Fitting an antibody to a DUF6894 protein

How does an antibody take hold of a surface where strands and loops put aromatic rings, charged side chains and bare backbone close together? Covering a ring usually pays, but every polar group buried along with it loses its water and needs a new partner. That is the problem posed by our target, a DUF6894 domain-containing protein from Methylobacterium.

Here is the target sequence: MARYRFHATNGYAFVLDAVGRDVRRPERLTRRAVEVAESVMEELDDQEDWSEWSVTVHDLSGRRVLVQPFVSRAGGASQAA

And here is the antibody Fv we start from: VH: QVQLQESGPGLVKPSETLSLTCTVSGFFYKYDDLHWVRQAPGKGLEWLGVILSSGSKHYNTPFTSRLTISVDTSKNQFSLKLSSVTAADTAVYYCARNNVRLKDHWGQGTLVTVSS VL: EIVLTQSPDFQSVTPKEKVTITCRASQSVVKYLHWYQQKPDQSPKLLIKHASKLASGIPSRFSGSGSGTDFTLTINSLEAEDAATYYCQQFFDLTVTFGQGTKLEIK

Predicted complex (target, then binder):
């Protein structure tokens, strides 16, 4: 189990994850990132265009380990950082 | 429309603290970020730091020991303090706002000269 | 830190010619690379967002391309008013980096 931070960004603004989330296995990072994206879209209901947004996942040393687009062009596939 | 205006002394003595205020007029979108950027005469743009809408602050590495950015939301003001200045800190200082709708607003800039 | 390196540093160009400016990032910024234009004694002005998306009010002779680490700004038919310094910029990793700038002058 390791702790990761799940930030959302469109390259101009950030929704910062100051607390982080424990994830038991690295294989689950994509699913957690999708859940974070869905939560951000629900919370920020005044945003009309999510196509440029991504979740960036960082370990506690700050290393970026995953980039998950909010809107996937290939049916939800994620890309590693 | 959103407008930003930098204000502060144009002349600062070496070793003192440079202090600037940016007044933001107009409305704010959620998750707007407020930046300070500077440009030494004849040189390129140098990012100093940002305060995110969450209140989290991130500084460019060379400035982490000297730079403080703050915001007063009741006055729509956002401020910069840079301590222990030298002639190398002479520059035009800009405040800028980025928003989640990809709109970008910059102040006019204010020249700060560090000189005895 | 993500370092952005532009090329060229300076270019003297004839009106109506095509101009190409490149920006290389030391790490992938995906598509989160932006281009700014700055004329003398003015604030920077956003030209291109997200590598290829034209900002509001920018003439269609400007275009951008690239992703990952290699990006290009193109001016397809240079006009005299395009004499300026151009910067690439990223804000992907909670820090902002600018390229060193490319100055365009008119012959």
């Amino acid at each position: 189990m390791a702790r990761y931070r799940f930030h959302a960004t469109n390259g101009y603004a950030f929704v910062l994850d100051a607390v982080g989330r424990d994830v038991r296995r690295p294989e689950r990072l994509t699913r957690r990132a999708v859940e974070v994206a869905e939560s951000v879209m629900e919370e920020l209901d005044d945003q009309e265009d999510w196509s440029e947004w991504s979740v960036t996942v960082h370990d506690l040393s700050g290393r970026r380990v995953l980039v998950q687009p909010f809107v996937s062009r290939a049916g939800g596939a994620s890309q590693a950082a | 429309q959103v407008q930003l205006q930098e204000s502060g002394p144009g002349l600062v003595k070496p070793s003192e603290t440079l202090s600037l205020t940016c007044t933001v007029s107009g409305f704010f979108y959620k998750y707007d970020d407020l930046h300070w950027v500077r440009q030494a005469p004849g040189k390129g743009l140098e990012w100093l730091g940002v305060i995110l809408s969450s209140g989290s602050k991130h500084y460019n590495t060379p400035f982490t020991s000297r730079l403080t950015i703050s915001v007063d939301t009741s006055k729509n003001q956002f401020s910069l303090k840079l301590s222990s200045v030298t002639a190398a800190d002479t520059a035009v200082y800009y405040c800028a706002r980025n928003n989640v709708r990809l709109k970008d607003h910059w102040g006019q800039g204010t020249l700060v000269t560090v000189s005895s | 830190e993500i370092v952005l390196t532009q090329s060229p540093d300076f270019q003297s160009v004839t009106p109506k010619e095509k101009v190409t400016i490149t920006c290389r990032a030391s790490q992938s910024v995906v598509k989160y690379l932006h281009w700014y234009q700055q004329k003398p004694d003015q604030s920077p002005k956003l030209l291109i967002k997200h590598a290829s998306k034209l900002a509001s009010g920018i003439p269609s002779r400007f275009s951008g391309s690239g992703s990952g680490t290699d990006f290009t700004l193109t001016i397809n038919s240079l006009e005299a008013e395009d004499a300026a310094t151009y910067y690439c910029q990223q804000f992907f990793d909670l820090t902002v980096t600018f390229g060193q700038g490319t100055k365009l002058e008119i012959k």

Residues are numbered sequentially along each chain, not by an antibody convention. All structures and outcomes here are computed by a prediction model, not measured. We compare each mutant with the parent sequence, meaning the best design so far. At the outset, the model cannot place the antibody on the target with any confidence.

We begin with heavy-chain D33N+H58Y, which in this model appears to leave the antibody better at binding. A defined complex emerges, with heavy-chain N33, in CDR-H1, resting against target A13 and hydrogen bonding to the backbone of target F14. Heavy-chain Y58, in CDR-H2, finds no lasting partner. A neutral amide is plausibly easier to bury beside a strand than a carboxylate, though the two changes are not tested apart here. Both are carried forward.

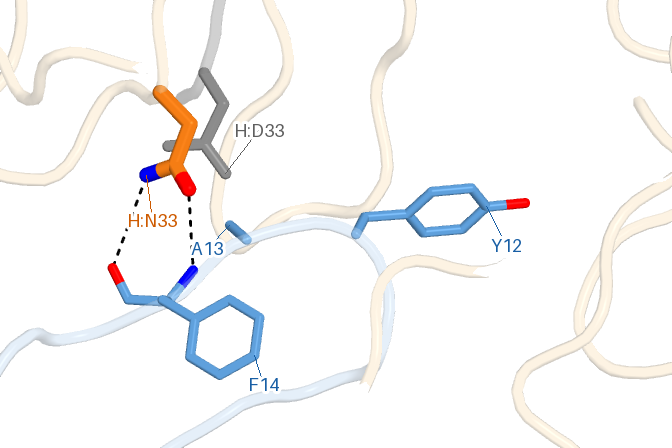
Heavy-chain D33N is shown with the old side chain in gray, the new one in orange, and target Y12, A13 and F14 in blue. In every panel, a dashed line is a polar contact in that particular model; the discussion ignores those that don't recur across predictions.

After heavy-chain N33Q+L102K, predicted binding is about unchanged. Glutamine keeps the contact with target A13 and the bond to the target F14 backbone, so either amide seems to serve. In CDR-H3, heavy-chain L102 only grazes target Y12, and lysine there holds nothing steadily. The parent sequence stays.

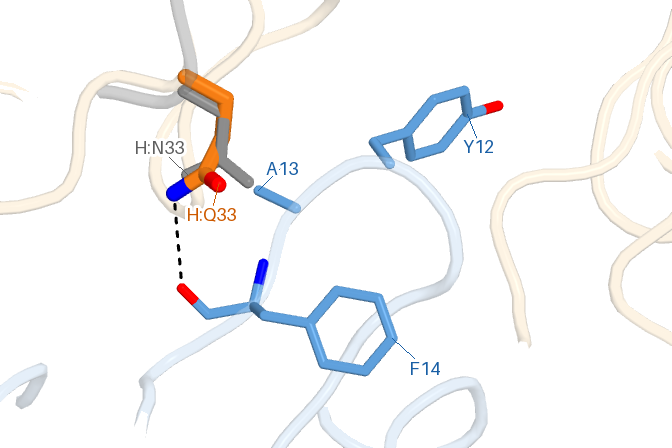
Heavy-chain N33Q is shown beside target Y12, A13 and F14.

Against the target, the heavy-chain K57I+L102I form is predicted to perform on a par with the parent sequence. Heavy-chain position 57, in CDR-H2, has no regular partner either way. Heavy-chain I102 settles onto target Y12, but heavy-chain K30 and Y31 lose their polar bonds to target E43. Gains and losses may cancel, and neither change is kept.

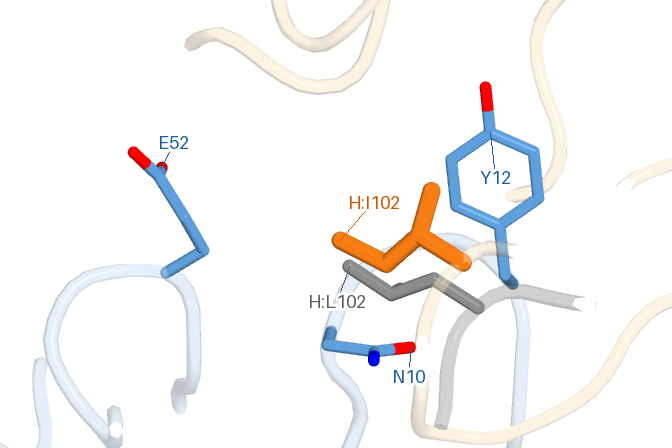
Heavy-chain L102I is shown with target N10, Y12 and E52.

For light-chain H50R+L94P, the prediction is greatly improved binding relative to the parent sequence. In CDR-L2, histidine already bonds to the backbone of target N10 and lies against target E52. Arginine keeps those contacts, gives up a hydrogen bond to E52, and both covers and hydrogen bonds to target Y12. Its length and flat, donor-rich tip seem suited to spanning these loop residues. In CDR-L3, proline preserves leucine's contacts with target H7 and F14, trades target H58 for L16, and may stiffen the loop. The credit belongs to the pair, and both join the parent sequence.

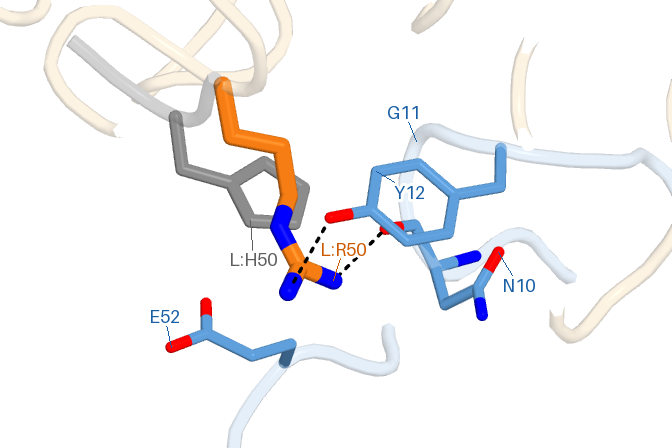
Light-chain H50R is shown with target N10, G11, Y12 and E52.

In this model, light-chain R50F+F91N appears to leave the antibody far worse at binding, with no reliable complex to inspect. Phenylalanine cannot supply the arginine's hydrogen bonds, while asparagine removes a CDR-L3 ring that lies along target G11 through F14. Either loss could be responsible, and we keep the parent sequence.

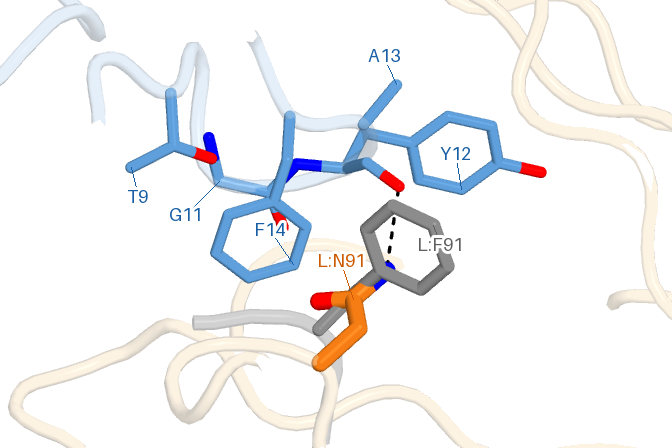
Light-chain F91N is shown with target T9, G11, Y12, A13 and F14.

Computed binding after light-chain S28D+P94R is sharply reduced. In CDR-L1, the backbone of light-chain S28 bonds to target R64, which the aspartate merely brushes. Light-chain R94 still reaches target H7 and F14, but brings its positive charge close to target R5. That repulsion may contribute, and new salt bridges to target E52 and R64 do not rescue the mutant. It is dropped.

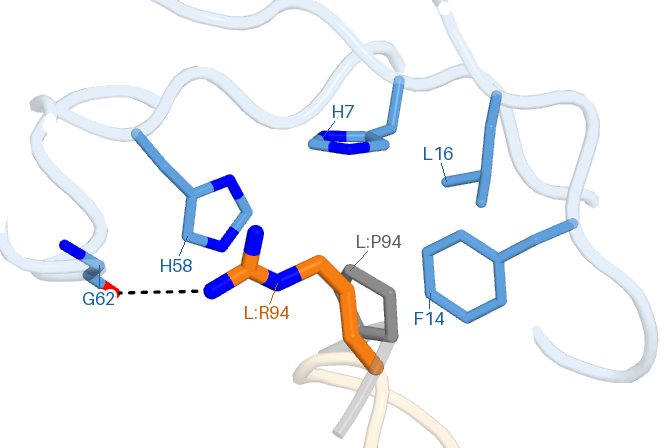
Light-chain P94R is shown with target H7, F14, L16, H58 and G62.

The form with heavy-chain V100I + light-chain K53R is expected to perform worse than the parent sequence. In CDR-H3, valine fits against target Q47 and W53, whereas the larger isoleucine exchanges Q47 for target L44. In CDR-L2, light-chain K53 only skims target Y12, and arginine there makes a salt bridge with target E52. Meanwhile light-chain R50 loses its hydrogen bond to target Y12, perhaps a poor trade. Neither change stays.

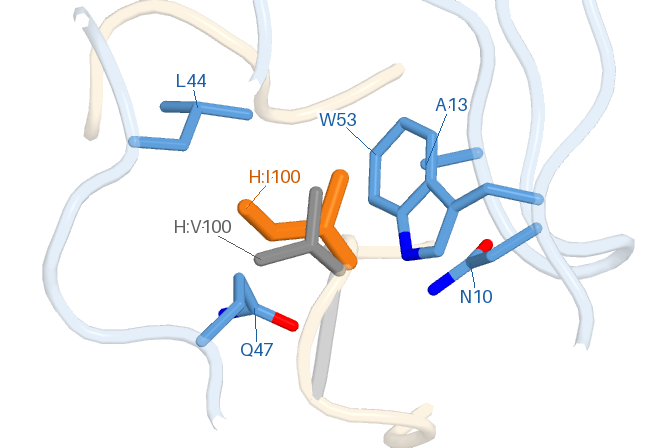
Heavy-chain V100I is shown with target N10, A13, L44, Q47 and W53.

For light-chain F92Y+D93Y, the model's call is much weaker binding, and it no longer settles on a placement. In the parent sequence, light-chain F92 lies against target T56, R64 and V67, while light-chain D93 sits at the fringe of target F14, H58 and G62. An added hydroxyl and another large ring might crowd CDR-L3, but we have no contacts to confirm that. Both are discarded.

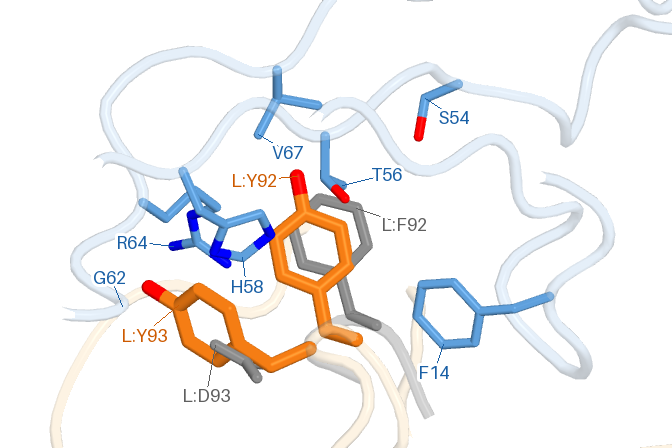
Light-chain F92Y+D93Y is shown with target F14, S54, T56, H58, G62, R64 and V67.

Heavy-chain N33I + light-chain H34Y appears, in this model, to make the antibody far worse at binding. Isoleucine still covers target A13 and F14, but its side chain cannot bond to the F14 backbone. In CDR-L1, histidine bonds to the backbone of target G11, and tyrosine extends this to N10 and Y12, yet light-chain R50 loses its own bond to target Y12. The new hydrogen bonds apparently do not make up for what is lost, and the parent sequence stands.

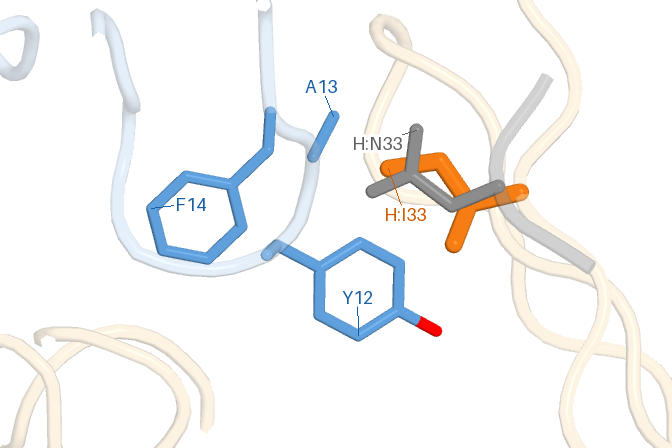
Heavy-chain N33I is shown beside target Y12, A13 and F14.

After heavy-chain K57L+K103M, predicted binding is greatly reduced. Heavy-chain position 57 gives up only a faint contact with target L16. In CDR-H3, lysine lies against target Y12, whereas methionine bonds to it through its backbone. Other side chains move in around that tyrosine, and light-chain R50 loses hold of it. This rearrangement could be the cost, and the mutant is set aside.

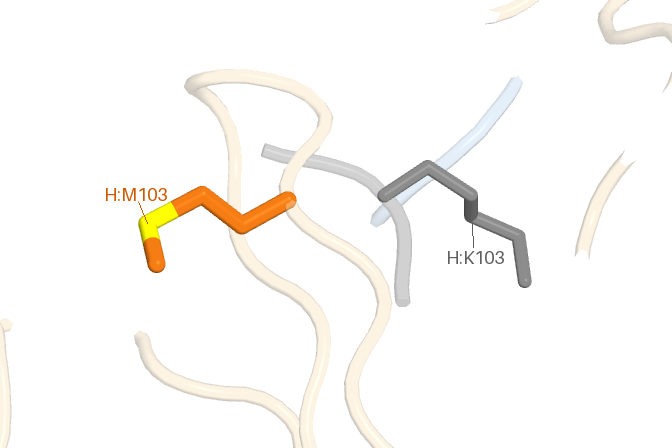
Heavy-chain K103M is shown with the old binder laid onto the new pose and no target residue near enough to draw.

Against the target, the light-chain R50H+F92S form is predicted to perform worse than the parent sequence. Histidine retains target N10 and E52 but falls short of Y12. Serine hydrogen bonds to target R64, at the price of the ring's coverage of target T56, R64 and V67. Both changes probably leave less surface buried, and neither is retained.

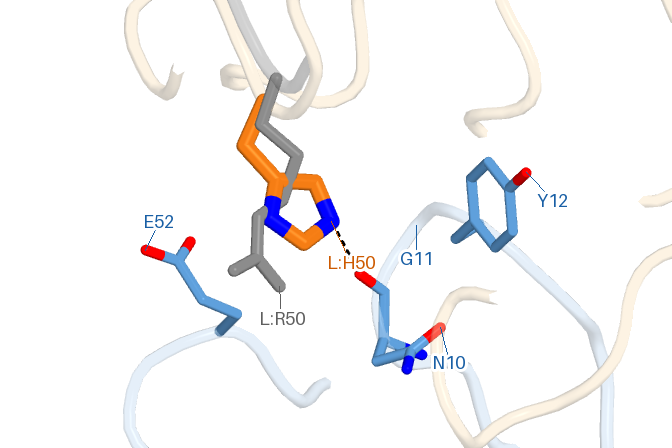
Light-chain R50H is shown with target N10, G11, Y12 and E52.

For heavy-chain N99Y + light-chain F91V, the prediction is greatly weakened binding. Heavy-chain position 99, in CDR-H3, hardly meets target Y12 and A13 with either side chain. Light-chain V91 keeps target G11 and F14 but loses the Y12 and A13 between them, which suggests that a small hydrophobe cannot replace the ring. The salt bridge from heavy-chain R101 to target D46 also goes, as does the bond from light-chain R50 to target Y12. We stay with the parent sequence.

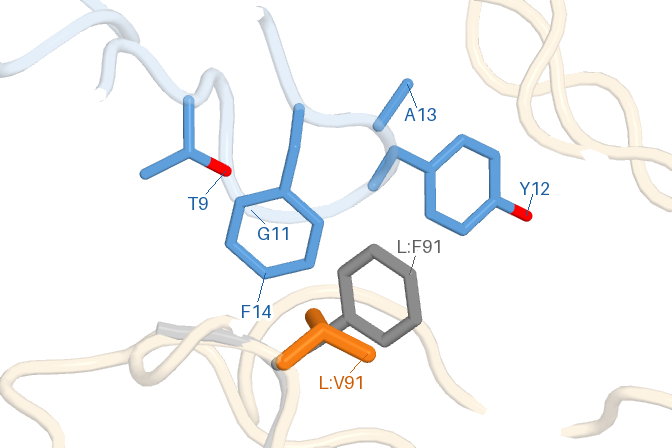
Light-chain F91V is shown with target T9, G11, Y12, A13 and F14.

In this model, heavy-chain N99V + light-chain R50Y appears to leave binding far worse, and no trustworthy complex forms. Since heavy-chain N99 makes only marginal contact, suspicion falls on replacing the arginine that links target N10, Y12 and E52 with a ring. Valine could also distort CDR-H3, however. Both changes are dropped.

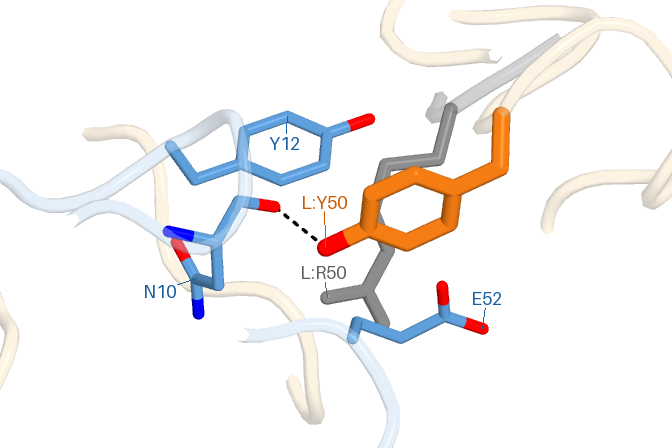
Light-chain R50Y is shown with target N10, Y12 and E52.

Modelled binding after heavy-chain L102G + light-chain K53E is, tentatively, improved. Glycine, like leucine before it, scarcely touches target Y12. Glutamate turns the lysine's glancing contact with that tyrosine into a hydrogen bond, and a carboxylate is a natural acceptor for a phenolic hydroxyl. Glycine may also let CDR-H3 relax. The gain comes even though heavy-chain K103 leaves target Y12 and heavy-chain Y58 loses a hydrogen bond to target H7. Both changes enter the parent sequence.

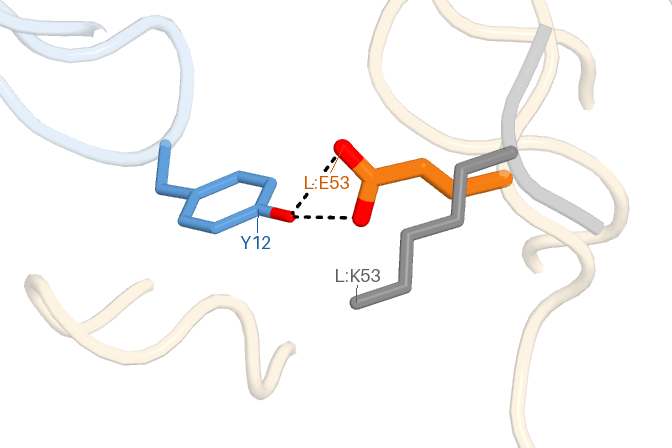
Light-chain K53E is shown beside target Y12.

The form with heavy-chain G102L + light-chain R50H is expected to perform far worse than the parent sequence. Leucine now leans on target Y12, but histidine again fails to reach it, and light-chain E53 loses its bond to it too. Heavy-chain N33 and light-chain V96 also lose their close fit with target F14. Nonpolar contact seems a poor substitute for the hydrogen bonds around the tyrosine, and the mutant is not kept.

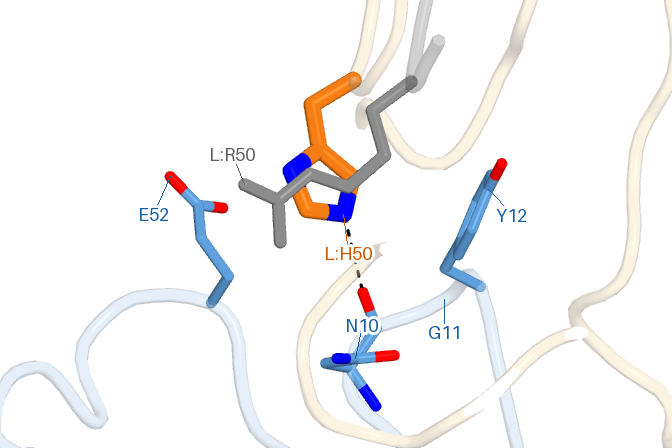
Light-chain R50H is shown among target N10, G11, Y12 and E52.

For heavy-chain K57T+Y58H, the model's call is improved binding relative to the parent sequence. Both before and after, heavy-chain position 57 brushes target L16 and position 58 rests against it, so the contacts do not explain the gain. Both changes are kept, which returns heavy-chain position 58 to its original histidine.

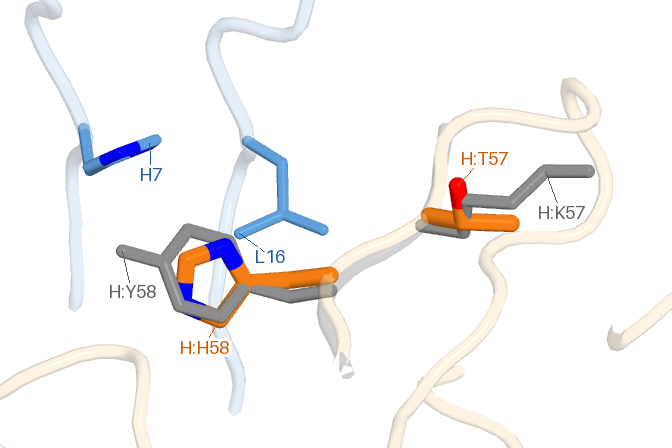
Heavy-chain K57T+Y58H is shown with target H7 and L16.

In this model, heavy-chain V100L + light-chain V96Y appears to leave the antibody far worse at binding. Leucine keeps the backbone bond to target N10 and the contact with W53, but shifts from target Q47 to A13. In CDR-L3, valine sits against target F14, while tyrosine loses that contact and only grazes target Y12. Heavy-chain N33 also loosens against target F14, and heavy-chain H58 leaves target L16. The extra bulk may pry the surfaces apart, and the parent sequence stays.

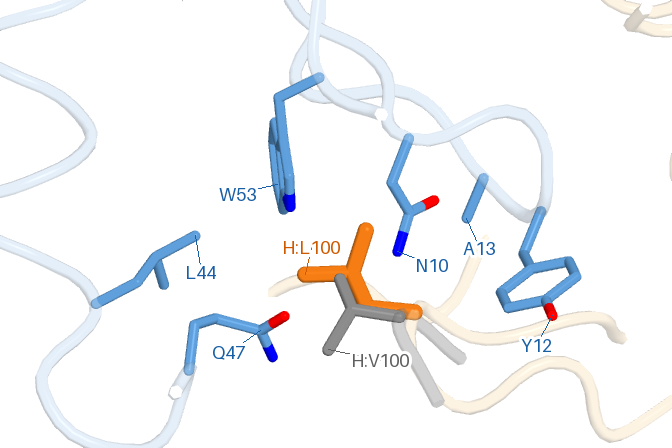
Heavy-chain V100L is shown with target N10, Y12, A13, L44, Q47 and W53.

The best design overall therefore carries heavy-chain D33N+K57T+L102G and light-chain H50R+K53E+L94P. It is predicted to bind far better than the starting antibody, and the model is confident of its interface.

Here is its sequence: VH: QVQLQESGPGLVKPSETLSLTCTVSGFFYKYDNLHWVRQAPGKGLEWLGVILSSGSTHYNTPFTSRLTISVDTSKNQFSLKLSSVTAADTAVYYCARNNVRGKDHWGQGTLVTVSS VL: EIVLTQSPDFQSVTPKEKVTITCRASQSVVKYLHWYQQKPDQSPKLLIKRASELASGIPSRFSGSGSGTDFTLTINSLEAEDAATYYCQQFFDPTVTFGQGTKLEIK

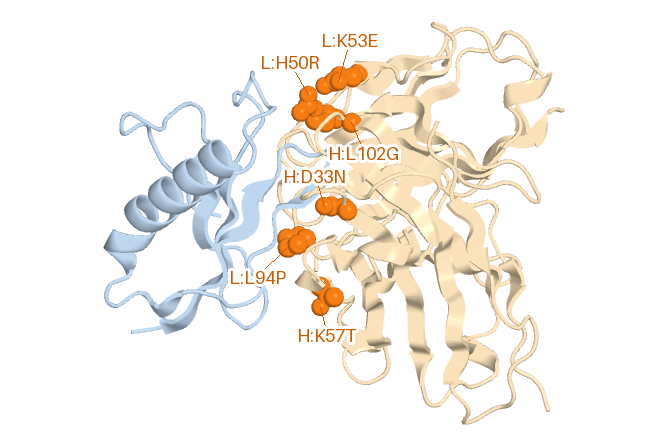
The whole final complex is shown with the target in pale blue, the antibody in pale orange, and side chains that differ from the start as orange spheres.

So what does this target want? Because the changes come in pairs, preferences at single positions are inferences, but the predictions favor a binder built around target N10 through F14. They favor polar partners for that backbone: an amide at heavy-chain 33, histidine at light-chain 34 and arginine at light-chain 50. That arginine and a glutamate at light-chain 53 also hydrogen bond to target Y12.

For nonpolar contact, the predictions favor phenylalanines at light-chain 91 and 92, compact light-chain P94 and V96 against target F14, and a small heavy-chain V100 against target Q47 and W53. Around this core, heavy-chain K30 and R101 and light-chain K31 pair with target E43, D46 and E52, respectively, although no mutant changes them.

The predictions argue against rings at light-chain 50, smaller side chains at light-chain 91 or 92, extra bulk at the two valines, and positive charge near target R5. They also caution against judging a change by the bond it adds. Several mutants gain a salt bridge and still fall behind, and every mutant that parts light-chain R50 from target Y12 is predicted to bind less well.